Designing a minibinder against a MarR family regulator

Target, a MarR family winged helix-turn-helix transcriptional regulator from Acaricomes phytoseiuli: MQSYFPADQGVRSVEAGLPDPGEQDLIALASALRVKWEGALLDCLSEGGFPDILPRHGAILAHLIPEGRRATEFSTLSGLSKQKIGMIADELEALGYLTRAPDPSDRRAKLLVPTKRGLSQMRFARSVVESMESGAIGAIGESRFVELKQSLLEIVDLPLEVPENS

Starting minibinder: SRYRFYYFLDRFEYLYDYNYGDDEIYDEIFNIFEDYYNRYKDEIRRDREVYRAFRRMWRYYRR

Modelled complex:
């Protein structure tokens, strides 16, 4: 049996009409989760000593690791061009969250590496996300929450099947 | 349902990020956001969580 991606059709019709409550496809639910939880995270960051973090900074900060990553990795993970990633990185460097350093495995390459303030922001953001997950566990139960996360991981990792004939 | 508004906001944040650094396109994207809000204002304001999501958009993306 062939499968295809009907997401574009659903997306295009959203403005023209509202879906019924029972017509919540996975993309719409994921969008709601992301917007609500990212919004709460940003509010917490603002109150927690990081009021200079803006939504666009998530293109780097959400994917940053203590060892650093190359700019191309952030471009791939975020979907933004390398030029946009470079501009966001310059902004975050000026704000004191990251710096550029040579890649130990290839001296011609540069890594974006968190500073001490960057690490503090990353730890704080992680704690906020953990708190929101605890709230979700309180609402739906740990067993259902763990199953939800595991299912999402499996779905994200599935190879996408593209219809053979266009 | 309320989920169409979250979907709109999700796409809008992507458009802002995608065009970061282009002031003319930025203004046009923000105008689209404002027109959308004004068109659905009554529905949005009746849903406290949706309204809060729109308020955050103003806070973080307003010029």

The site was mostly helical. The binder's first helix lay along target S31, A32, R34 and V35, the loop after it reached target M87 and I88, and its third helix met target G39, L42 and D43. All structures and binding effects here were model predictions, and experiments might show otherwise. Each step made replacements in the template, the best binder so far, and was compared with it.

Upon R39K, the complex was predicted to form about as readily. The lysine did not keep the arginine's salt bridge to target E15, suggesting that this pairing mattered little. The template stayed.

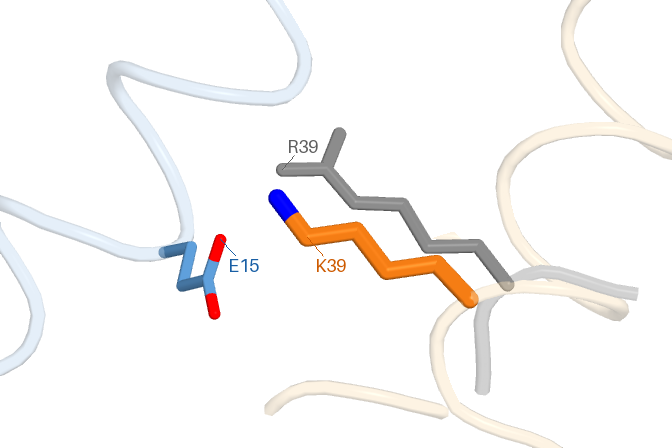
R39K near target E15, with the old side chain gray, the new one orange and target residues blue. These views use one predicted model apiece and draw its polar contacts as dashes; some don't hold up in repeat predictions, and the text doesn't count them.

Owing to Y6H and E49L, the modeled complex weakened drastically, and both were dropped. Binder Y6 had rested against target A32, V35 and K36, while binder E49 only grazed that lysine. The variant had no reliable placement, so its contacts could not explain the loss.

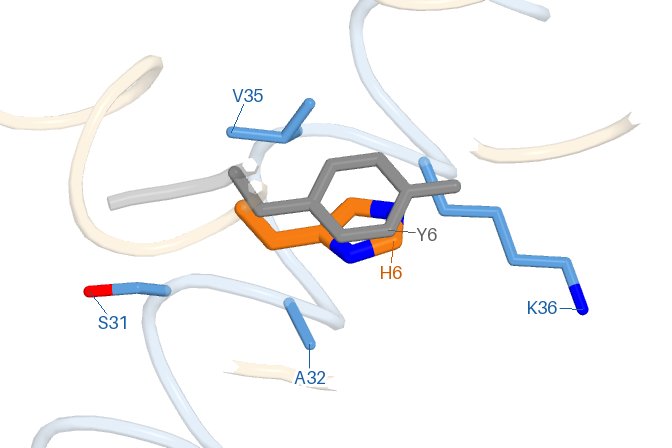
Y6H with target S31, A32, V35 and K36.

Evaluated together, D10E, E13R and R56Y gave weaker predicted binding and were discarded. The binder shifted, and positions 10 and 13 lost their salt bridges to target R34, which now faced another positive charge. The new tyrosine still covered target G39 but lacked the arginine's hydrogen bond to that backbone and its salt bridge to target D43. Any of these changes could have contributed.

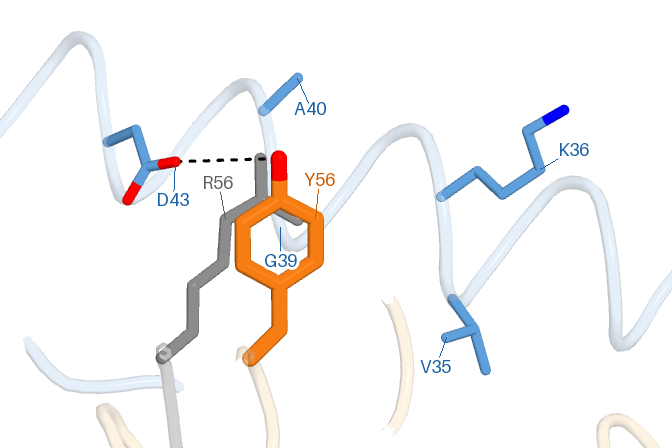
R56Y with target V35, K36, G39, A40 and D43.

Where N19D, Y20H and E49Q were made, predicted affinity slipped, and the template stood. Binder Y20 had nestled against target R56, M87 and I88 and hydrogen-bonded to target K84 and E91. In the shifted complex, the smaller, more polar histidine held none of these. That was the likeliest cause, as the other positions had hardly touched the target.

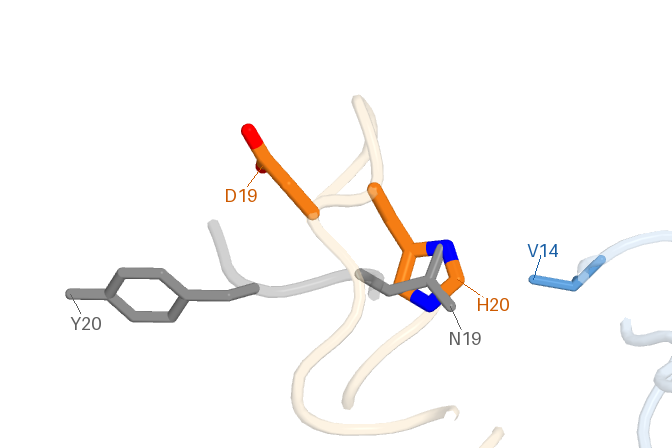
Y20H and N19D with target V14, the old binder laid onto the new pose.

Modeled alone, E49D appeared to leave binding essentially unaffected and was not kept. The aspartate turned a glancing contact with target K36 into a salt bridge, but such pairs often gain little because both charges must shed water.

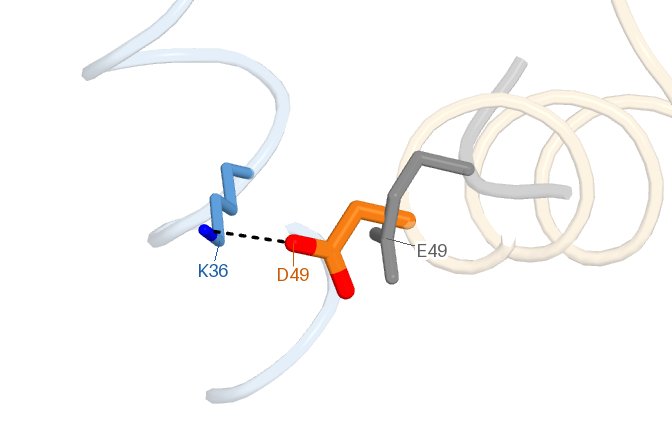
E49D with target K36.

Upon R39L, the complex again formed about as readily in the model, leaving the template unchanged. Leucine, like lysine earlier, gave up the link to target E15, further evidence that it was dispensable.

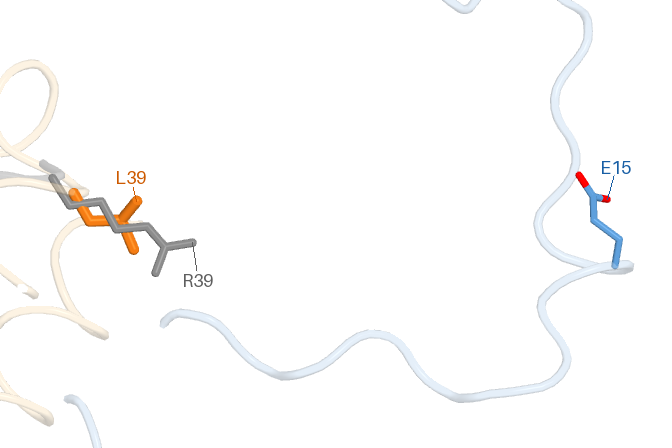
R39L near target E15.

With D10N, the predicted complex stayed about as stable, and the replacement was set aside. Asparagine kept the hydrogen bond to target S31 and traded the salt bridge with target R34 for a hydrogen bond. A neutral polar group apparently sufficed here.

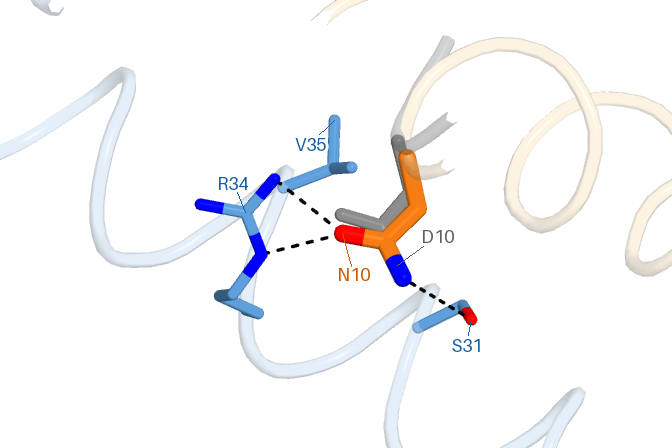
D10N with target S31, R34 and V35.

Y6H, evaluated with R52E, gave a binder expected to bind more weakly, and neither was retained. Histidine touched the same target residues as the tyrosine, but the binder moved. The glutamate lost the arginine's salt bridge to target D43, and binder R56 lost its hydrogen bond to target G39. Both variants carrying Y6H had now suffered, though neither isolated it.

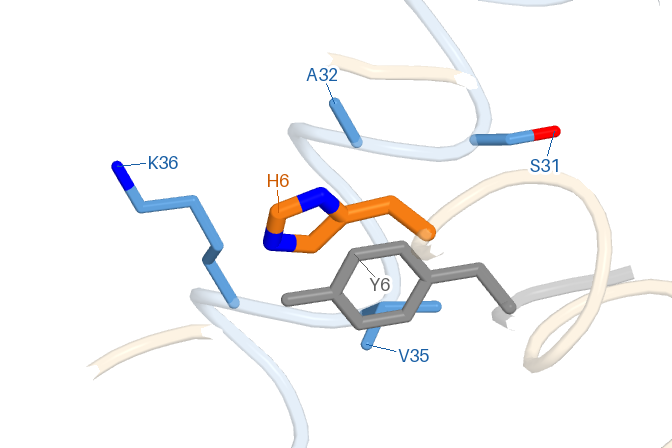
Y6H with target S31, A32, V35 and K36.

Where D10S, E13M and I25K were made, predicted affinity climbed, and this became the template. Serine sat against target S31 and hydrogen-bonded to target R34. Methionine lay across target R34 and V35, replacing a glutamate that had paired with the arginine but stood near negatively charged target E38. Better nonpolar packing and less repulsion plausibly helped. The binder also shifted, bringing its Y60 onto target D43, while the new lysine made no lasting contact. Credit belonged to the set.

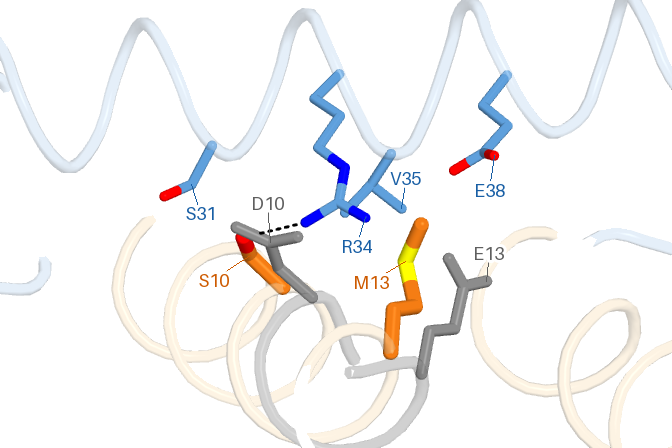
D10S and E13M with target S31, R34, V35 and E38.

Y20F, modeled next, appeared to leave binding much the same and was not adopted. Phenylalanine lost the hydrogen bond to target E91 but still packed against target R56, M87 and I88. The large ring therefore seemed more important than its hydroxyl.

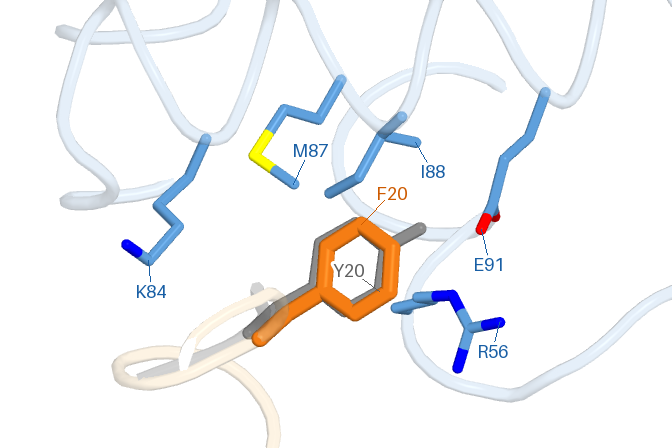
Y20F with target R56, K84, M87, I88 and E91.

Upon M13A, the complex was predicted to form less readily, so methionine stayed. Alanine scarcely reached target V35 and left target R34 altogether. The binder shifted, and its Y20 lost target I88 and E91. This single replacement suggested that the long side chain helped seat the whole helix.

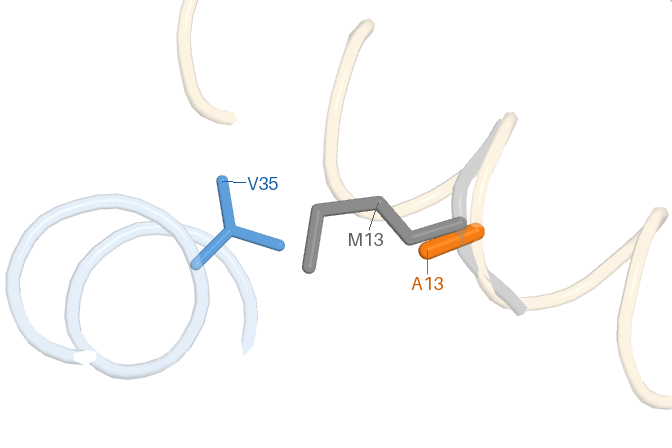
M13A with target V35, the old binder laid onto the new pose.

Owing to Y7L, M13F and N19T, the computed complex weakened, and all were dropped. Leucine met target P19 and A28 where tyrosine had met I27, phenylalanine kept target V35 but not R34, and threonine lost a faint contact with target K84. The binder moved and its Y20 came off its packing partners. A rigid ring may have fitted position 13 less well than flexible methionine, though Y7L could also have been responsible.

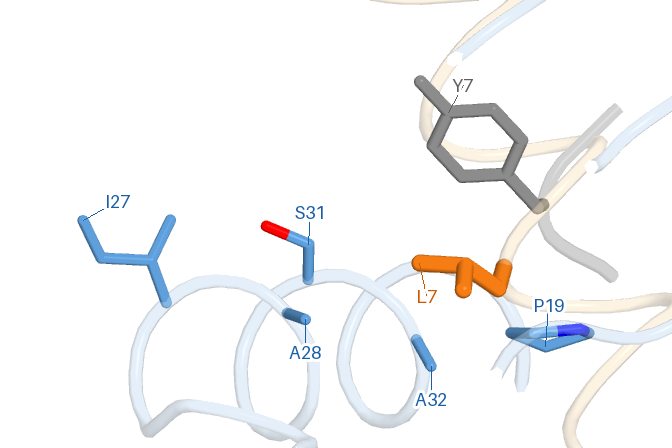
Y7L with target P19, I27, A28, S31 and A32.

Evaluated alone, D17L gave stronger predicted binding and joined the template. The aspartate had by now been only brushing its target neighbors, whereas leucine packed against target R56 and L80. Binder M13 also gained contact with target E38. A nonpolar side chain probably suited the target's leucine and the hydrocarbon stem of its arginine better than a charge did.

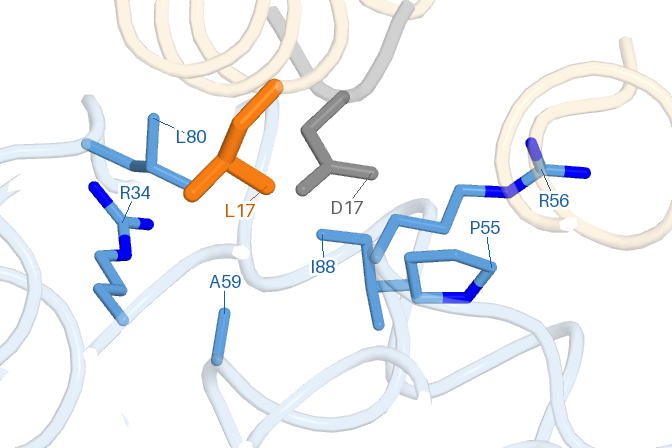
D17L with target R34, P55, R56, A59, L80 and I88.

Where L15W and Y60V were made, predicted affinity fell steeply, and the template stood. Binder L15 had lain against target Y4 and F5, and binder Y60 had covered target L42, D43, S46 and P55, hydrogen-bonding to the aspartate. No dependable complex emerged, so crowding by tryptophan and a gap left by valine remained conjectures.

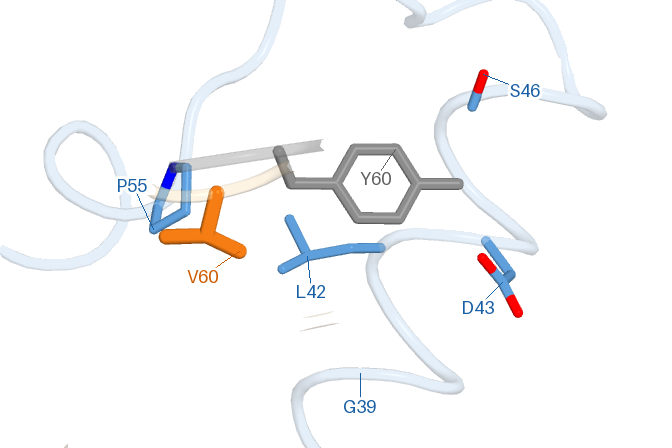
Y60V with target G39, L42, D43, S46 and P55, the variant laid onto the earlier design's pose.

Modeled together, R11Y, M13R and Y36F appeared to impair binding and were not kept. Position 11 lost its contact with target Y4, and position 36 stayed off the interface. The new arginine gained a salt bridge to target E38, but lost target V35 and brought positive charge beside target R34. Binder L17 also left target L80. The new ion pair apparently could not offset these costs.

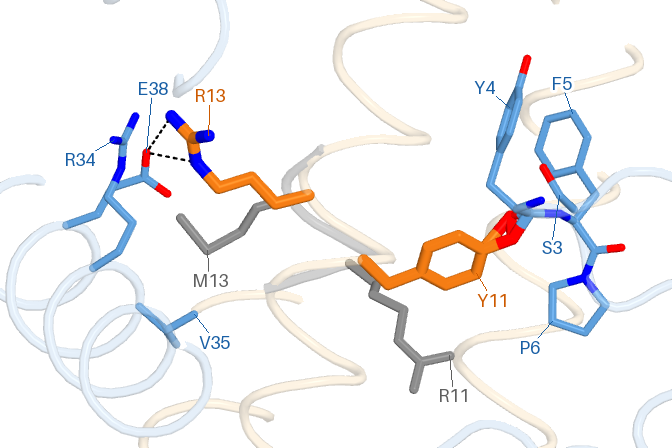
M13R and R11Y with target S3, Y4, F5, P6, R34, V35 and E38.

Upon Y14D and I32A, the complex was predicted to form more readily, and both entered the template. The tyrosine had made no stable contact, whereas aspartate formed a salt bridge with target R34, which had lost its acidic partners at binder positions 10 and 13. Alanine, like isoleucine, touched target F5. The salt bridge was the more visible explanation, but neither replacement was tested alone.

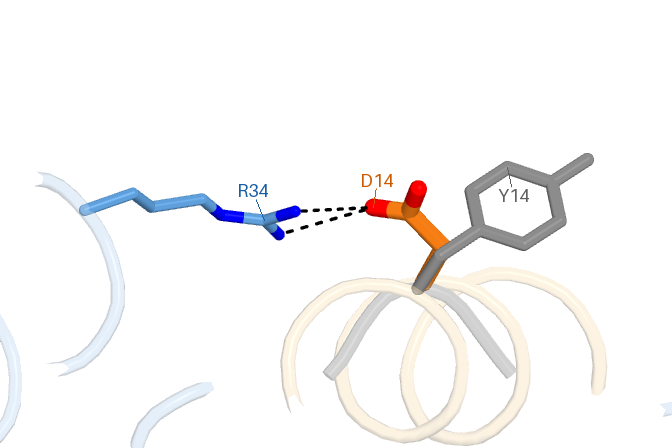
Y14D with target R34.

Owing to L15R, A32G and Y60V, the modeled complex weakened, and the template was retained. The binder shifted, with arginine and glycine giving up the packing around target Y4 and F5. Valine still reached target L42 and P55, but lost S46 and the hydrogen bonds to D43. Lost packing at either patch could have accounted for the result.

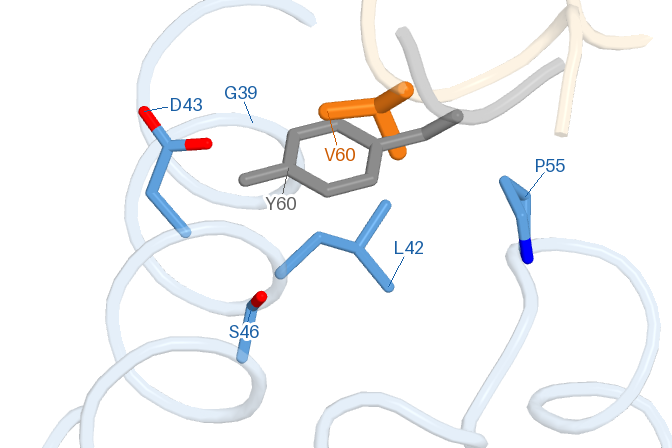
Y60V with target G39, L42, D43, S46 and P55.

The best design carried D10S, E13M, Y14D, D17L, I25K and I32A. It had a confidently modeled interface and was predicted to bind far better than the start.

Final sequence: SRYRFYYFLSRFMDLYLYNYGDDEKYDEIFNAFEDYYNRYKDEIRRDREVYRAFRRMWRYYRR

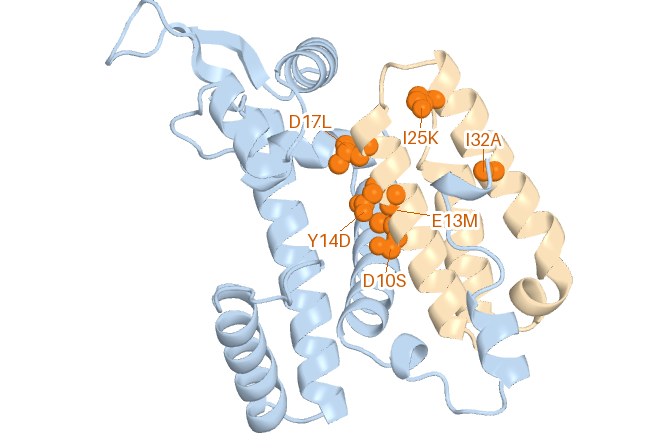
The final complex, with the target pale blue, the binder pale orange and side chains that differ from the start as orange spheres.

For this target, the predictions favored nonpolar packing along the binder's first helix, most clearly methionine at position 13 over target R34 and V35, and leucine at 17 against target R56 and L80. Around target R34, they favored a small polar side chain at binder position 10 and, more tentatively, aspartate at 14. Either tyrosine or phenylalanine served at 20, against target M87 and I88. Combined replacements also argued for keeping binder Y6 over target V35, L15 against target Y4 and F5, and R56 and Y60 beside target D43. The choices to avoid were alanine at binder position 13 and, less certainly, arginine there, histidine at 6 or 20, and valine at 60. Salt bridges to target E15 and K36 made little predicted difference.